Mutating a minibinder against a pyridoxamine 5'-phosphate oxidase family protein

The target was a pyridoxamine 5'-phosphate oxidase family protein from a Dehalococcoidia bacterium, or possibly one domain of it: MNGMRALTEDEKEAFLKDNHGGVLAFAGDKPYCIPIHYAYTKGTVVFEMLRAGRKIEYINKSRKVCFSVWQEAAQSNIPSLKKERWSSVILEGELEEVTKDKWDYYELPKGVPEGIDMVGWILKVNTVGTVCAPASLSFGGETA

The starting minibinder had 81 residues: GKSVIIEAIEVLEKYKDDPALGQPIRVMIKLARMLRDADDPNSAESKDTRSKLDFVAFKFLEDSRDEIPEVSAILVKLINN

Backbone model:
Amino acid sequence: MNGMRALTEDEKEAFLKDNHGGVLAFAGDKPYCIPIHYAYTKGTVVFEMLRAGRKIEYINKSRKVCFSVWQEAAQSNIPSLKKERWSSVILEGELEEVTKDKWDYYELPKGVPEGIDMVGWILKVNTVGTVCAPASLSFGGETA
Amino acid sequence: GKSVIIEAIEVLEKYKDDPALGQPIRVMIKLARMLRDADDPNSAESKDTRSKLDFVAFKFLEDSRDEIPEVSAILVKLINN
Repeated sequence: MNGMRALTEDEKEAFLKDNHGGVLAFAGDKPYCIPIHYAYTKGTVVFEMLRAGRKIEYINKSRKVCFSVWQEAAQSNIPSLKKERWSSVILEGELEEVTKDKWDYYELPKGVPEGIDMVGWILKVNTVGTVCAPASLSFGGETA
Repeated sequence: GKSVIIEAIEVLEKYKDDPALGQPIRVMIKLARMLRDADDPNSAESKDTRSKLDFVAFKFLEDSRDEIPEVSAILVKLINN
């Protein structure tokens, strides 16, 4: 299949900055994932969560996660990706809790309501998968 | 309006002792009660309280909404009013 390609490193960085949401999948006996907002700061994917509920139960058993971001090309602000059809990034790794002294560094919220236990996570990436699907796909070979 | 806030309190109270989500639910009840009891809903204090309630409700809907459908439904209604 011609035209499918990986993102360059610069494209991957820009793609993660250009997007603000994805799907976070947790390790465990049952499949579980959540759509979630993220920020890309200091070259790092950052999540902010309530420290409550099912996702925290999964994280307490295993910090291993898979994070997926997908974007239609029409929504991209990156010229080399906007001319194509869609792009995606899959990051496999482990969550690491952001200590309170690093909250400002990772731009986590300062105005958390009293009594709310918020937790910040960064994604320590082990494996990166990227793909850009071309504006047109051909089967059986493309000669330009 | 105050009618959606009163309805939200009633629904949230049912789940205030949920073992996983009770803590944020109790905070939302507290904030909603402050809005219910406020003399001036347009005061700076009421606007700040509403912003805090919206913050918690948005985070609940973002990362926990599948867990208690009745809570998620009332929070959607609350945010939209």

The site combined target strands carrying I34, I36, H37 and E48 to L50, a loop and helix running from A52 to E57, and a stretch from P113 to M118. The binder met it with helices 2 and 3 and their adjoining loops. All structures and binding effects here were computed, and none was measured. Each design was made from the best one so far, called the parent. Below, residues belong to the binder unless marked as the target's.

Honestly, the L21A, Q23R, D63R mutant looked like a big step backward in the predictions. It had no reliable pose to inspect. D63 had formed a salt bridge with target K55, so arginine may have brought like charges together, though the other mutations could also have contributed.

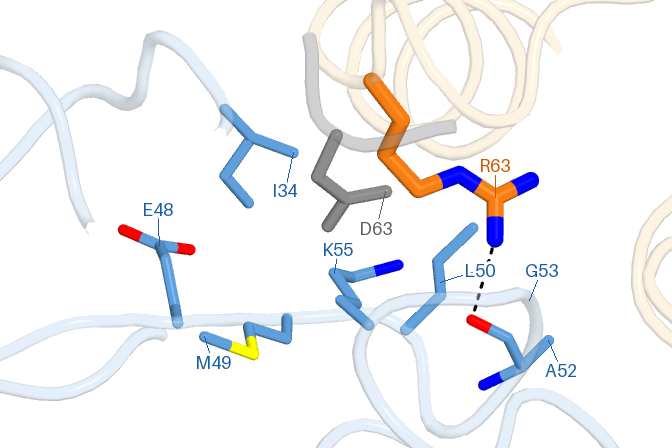
D63R near target L50 and K55, with the old side chain gray, the new one orange and target residues blue. These views use one predicted model apiece and draw its polar contacts as dashes; the text follows the consensus of the predictions, so the two can differ.

The P24Y, R65P variant's predicted affinity decreased. P24 had rested against target A52, while R65 had no steady partner. The variant could not be placed on the target with confidence, leaving the cause open.

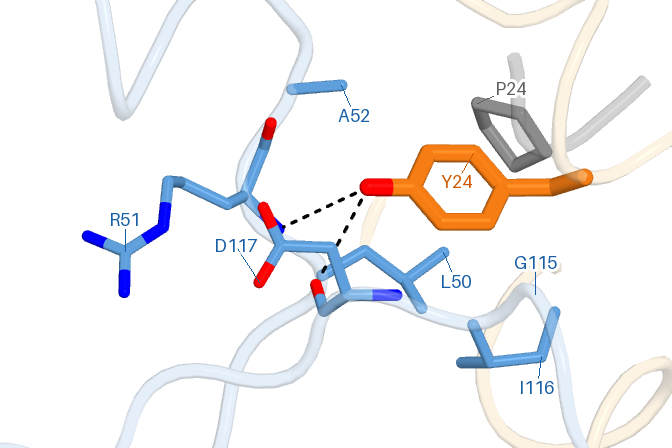
P24Y with target L50, R51, A52 and I116.

The binder with A20L and D63E was expected to bind far more avidly than the parent. L20 kept alanine's backbone hydrogen bond and packing with target G53. E63, on helix 3, kept the salt bridge to target K55 and the hydrogen bond to the target L50 backbone, and added packing against target I34 and M49. Glutamate's extra methylene probably let it reach this hydrophobic surface without giving up its polar partners, although the mutations were not separated. Both were carried forward.

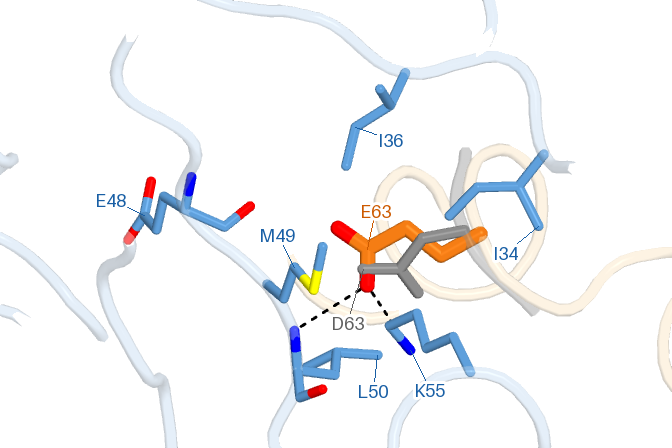
D63E with target I34, M49, L50 and K55.

K52Q looked like an improvement in the model. Both side chains packed from helix 3 against target P113, but contacts appeared elsewhere: L20 with target E57, Q23 with target I116, and V56 with target P113. A neutral amide may sit more comfortably beside proline than a charge does. This design became the parent.

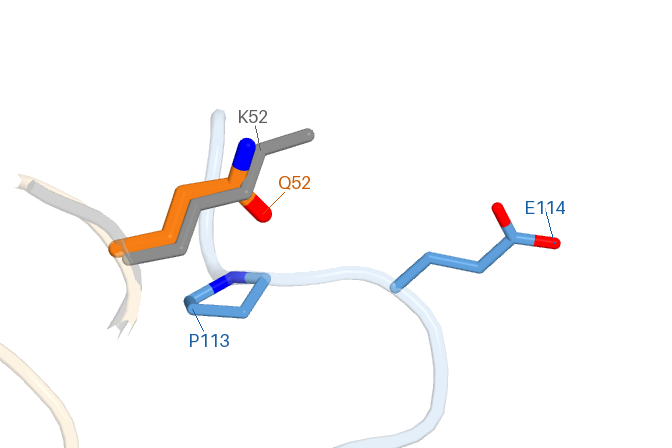
K52Q with target P113 and E114.

With P24Y alone, computed affinity decreased. Where proline had touched only target A52, tyrosine also packed against target L50, R51 and I116 and hydrogen bonded to the backbones of target R51 and D117. However, Q23 lost target I116 and F58 lost target H37. The bulky ring perhaps gained its contacts at the expense of the surrounding fit.

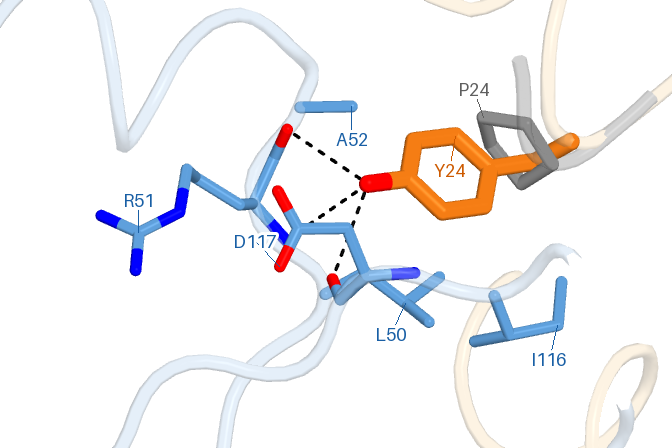
P24Y with target R51, A52, I116 and D117.

The design carrying L20A, E62T and E67Q was predicted to bind much less tightly. E62 had packed against target I36 and H37 and hydrogen bonded to that histidine's backbone and side chain, whereas the shorter threonine only grazed the strand. A20 lost target E57, while Q67 kept its backbone bond to target R54 and added a hydrogen bond to target Y32. E62T seemed the likeliest cause, but was not isolated.

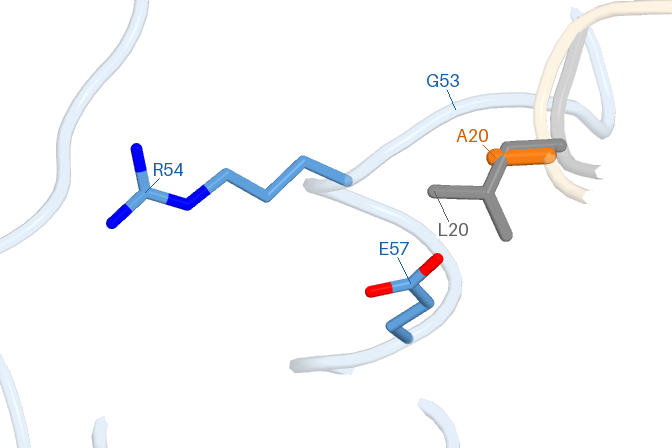
L20A with target G53, R54 and E57.

The L21V, V27M, E63Q mutant came out of the modelling as a step backward. V21 scarcely reached target A52 and G53, where leucine had packed, while M27 added target G115. Q63 hydrogen bonded to the backbones of target E48 and L50 but, being neutral, gave up the salt bridge to target K55. That loss may have outweighed the gains.

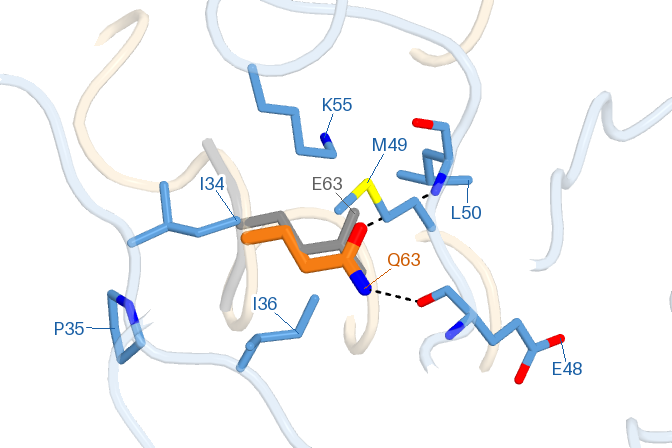
E63Q with target E48, M49, L50 and K55.

The F55A variant's predicted affinity fell. The ring on helix 3 had covered target V112, P113 and M118, and alanine made no lasting contact. This nonpolar patch apparently needed a side chain big enough to bury it.

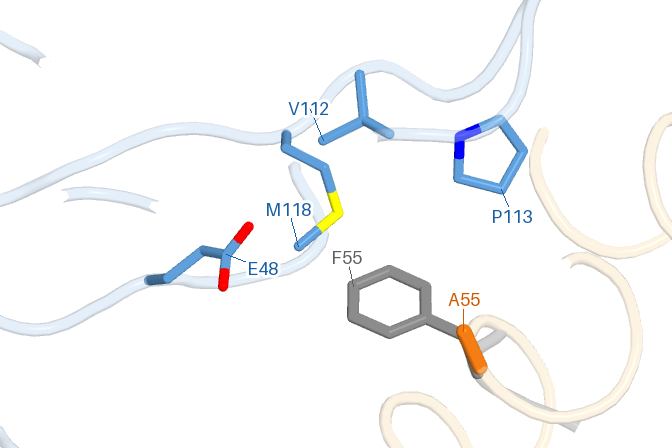
F55A with target V112, P113 and M118.

The binder with V27K and S64F was expected to bind far less avidly. K27 kept valine's contact with target I116 and added a hydrogen bond to the target E114 backbone. F64 packed against target L50, A52 and G53, where serine had made only glancing contact. Meanwhile, Q23, V56 and E63 lost target I116, P113 and I34, respectively, suggesting that the larger residues disturbed their neighbours.

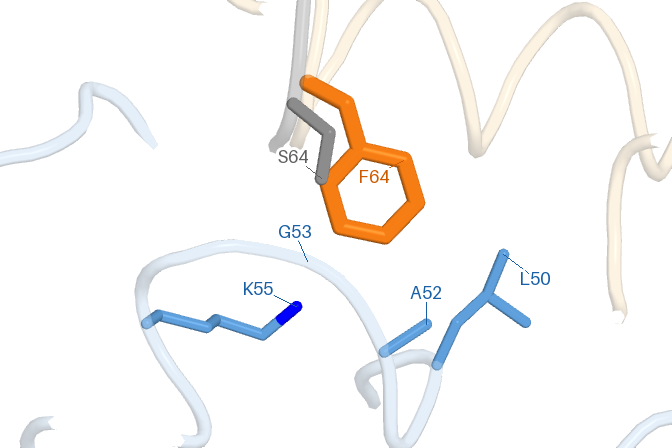
S64F with target L50, A52, G53 and K55.

Honestly, I6A looked like a wash in the predictions. Neither side chain at this helix 1 position steadily touched the target, and the parent stayed as it was.

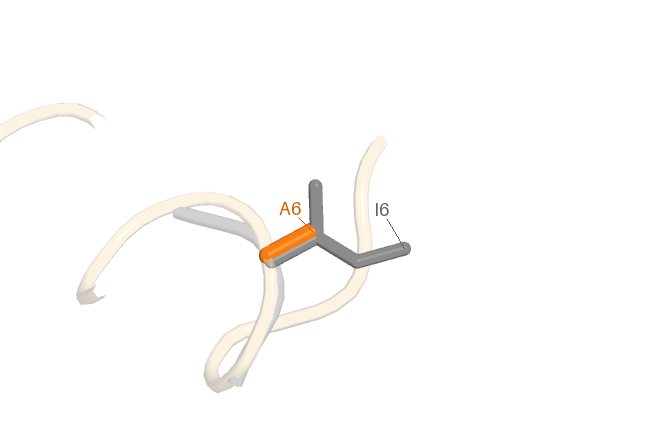
I6A, with no target residue close enough to draw.

The F58H variant's computed affinity was about maintained. Phenylalanine had leaned on target H37 and histidine found no steady partner, so that contact seemed dispensable. The parent kept F58.

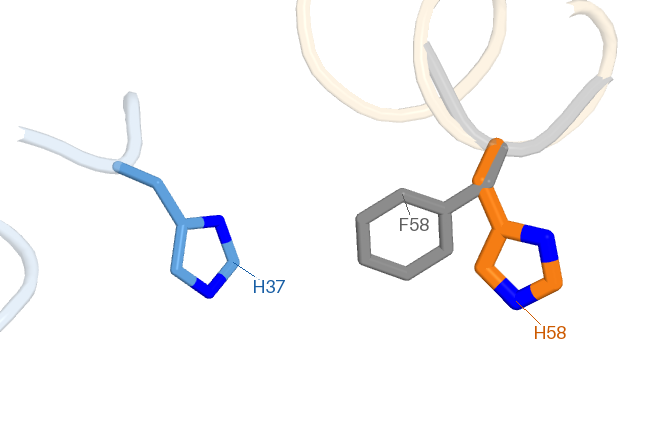
F58H with target H37.

With L21F, F58W and E62N, the binder was predicted to bind far more weakly. F21 packed against target A52 and G53 as leucine had, and W58 lost target H37. N62 only brushed the strand and lost both hydrogen bonds to that histidine, while D66 lost its salt bridge to target R54. Since F58H had shed its contact harmlessly, E62N was the stronger suspect.

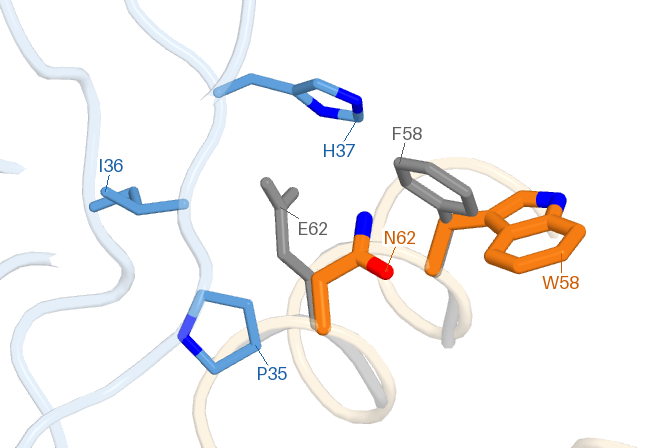
E62N and F58W with target P35, I36 and H37.

The L21N, V56I, S64N mutant looked like an improvement in the model. N21 largely gave up packing against target A52 and G53, while the larger I56 kept target P113 and I116. In the loop after helix 3, N64 replaced serine's marginal contacts with hydrogen bonds to target K55 and the target A52 backbone. Q23 also gained packing with target D117, and F60 with target L50. A compact amide plausibly suited the exposed backbone, but no single mutation could be credited. All three were carried forward.

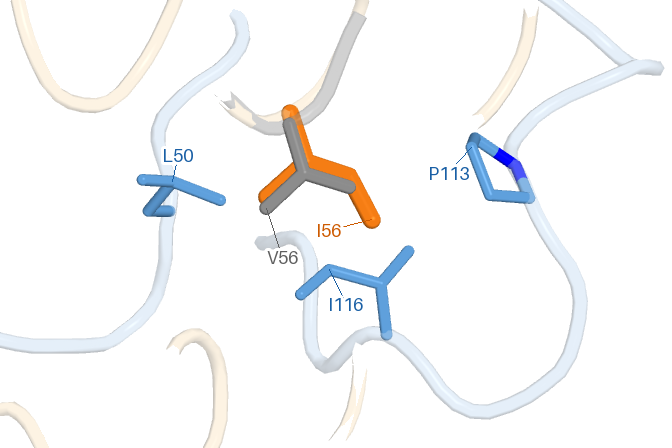
V56I with target L50, P113 and I116.

The D66M variant's predicted affinity was essentially unchanged. This loop position lost its salt bridge to target R54, while E67 gained a hydrogen bond to target Y32. Either the bridge mattered little or the new bond compensated. The parent kept D66.

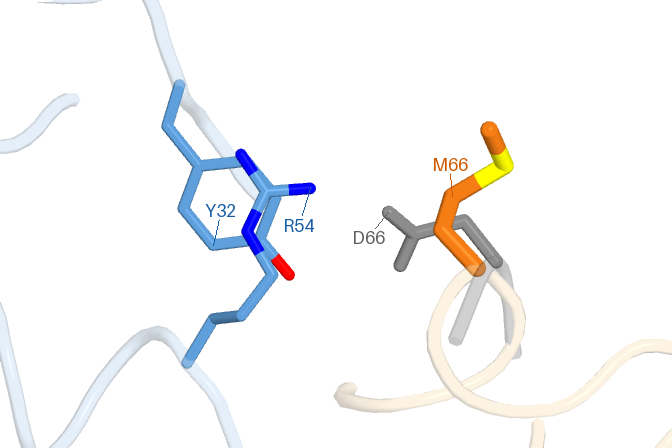
D66M with target Y32 and R54.

The binder with Q23K, Q52I and E63K was expected to bind far less avidly than the parent. No dependable pose emerged. Q23 had hydrogen bonded to the backbones of target G115 and D117, and Q52 had touched target P113. As with D63R, a positive charge replacing the partner of target K55 offered a plausible but unproven explanation.

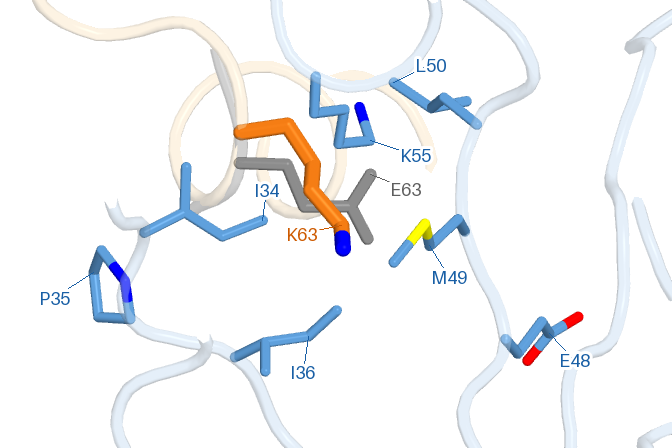
E63K laid onto the parent's pose, with target I34, M49, L50 and K55.

The L20N, F60H, E63D mutant was modelled as a large step backward. N20 added a hydrogen bond to target E57, but H60 hardly reached target L50. D63 kept its polar contacts and lost packing against target I34, I36 and M49. Reduced hydrophobic coverage of the strands was a likely cost.

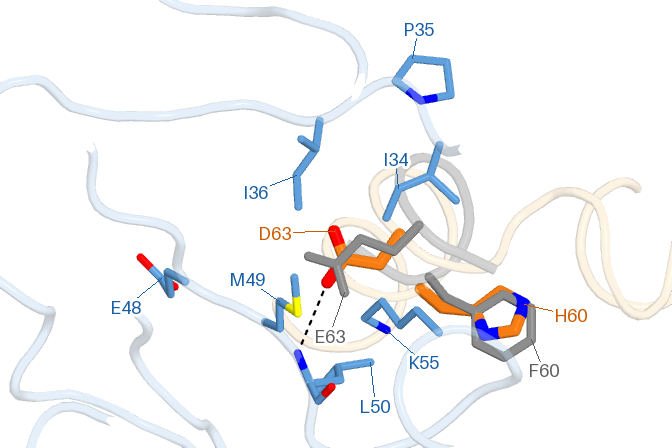
E63D and F60H with target I34, I36, M49, L50 and K55.

With E62D and E63D, predicted affinity decreased. D62 still bonded to the target H37 side chain, but lost its backbone and target I36. D63 lost the salt bridge and the packing against target I34, I36 and M49. Both charges were preserved, which suggested that reach mattered at one or both positions.

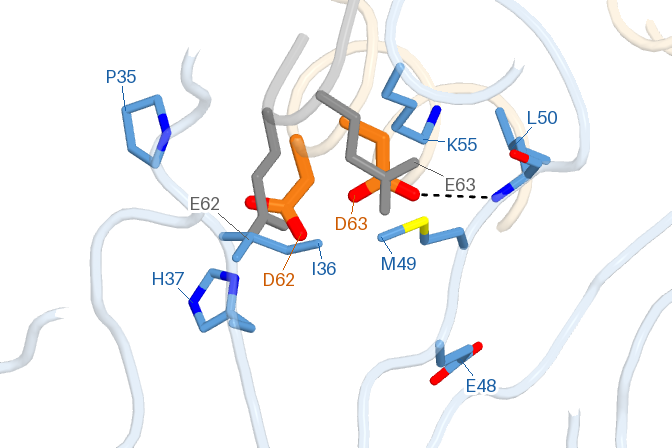
E63D and E62D with target I36, H37, M49 and K55.

P24Y on the updated parent was expected to bind much less tightly. Tyrosine added target L50 and I116 to proline's contact with target A52, but F60 lost target L50 and Q23 lost target D117. The ring may have competed with contacts this parent had acquired.

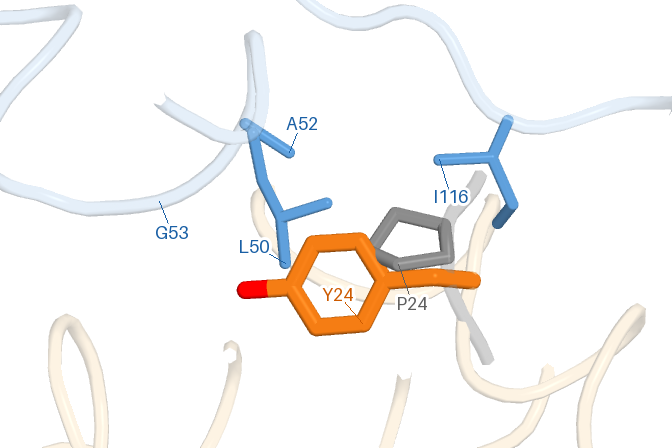
P24Y with target L50, A52, G53 and I116.

The N21S, P24A mutant looked like a big step backward in the predictions. S21 gained a hydrogen bond to the target G53 backbone, and A24 touched target L50 instead of target A52. Q23 again lost target D117, and K59 lost its packing against target L50. Since small and large replacements both fared badly, proline's rigidity may have helped position helix 2, although N21S could have shared the blame here.

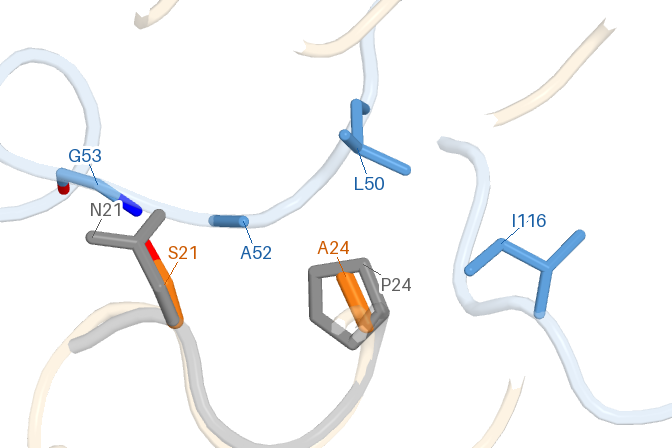
P24A and N21S with target L50, A52 and G53.

The best design carried A20L, L21N, K52Q, V56I, D63E and S64N, had a confidently modelled interface, and was predicted to bind far better than the start: GKSVIIEAIEVLEKYKDDPLNGQPIRVMIKLARMLRDADDPNSAESKDTRSQLDFIAFKFLEENRDEIPEVSAILVKLINN

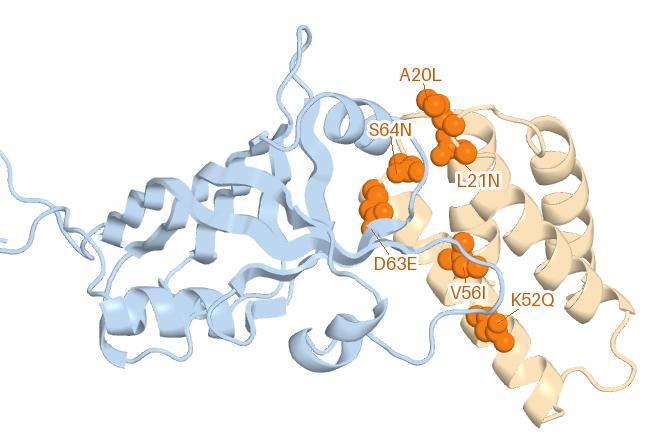
The final complex, with the target pale blue, the binder pale orange and side chains that differ from the start as orange spheres.

Overall, the predictions favored glutamates at binder positions 62 and 63, long enough to pack against the strands while bonding to target H37, L50 and K55. They favored a large hydrophobic side chain at 55 and glutamine over lysine at 52, both beside target P113, and proline at 24 against target A52. L20, I56 and N64 were supported only as parts of combinations, while Q23 and F60 supplied contacts that several poorer designs lost. Positions 6, 58 and 66 tolerated the single mutations tried.

The predictions went against designs with shorter residues at 62, with shorter, neutral or positive residues at 63, or with aromatic bulk at 24 or 64, though most of those changes came alongside others. Extra contacts often failed to raise predicted affinity when neighbouring residues lost their own.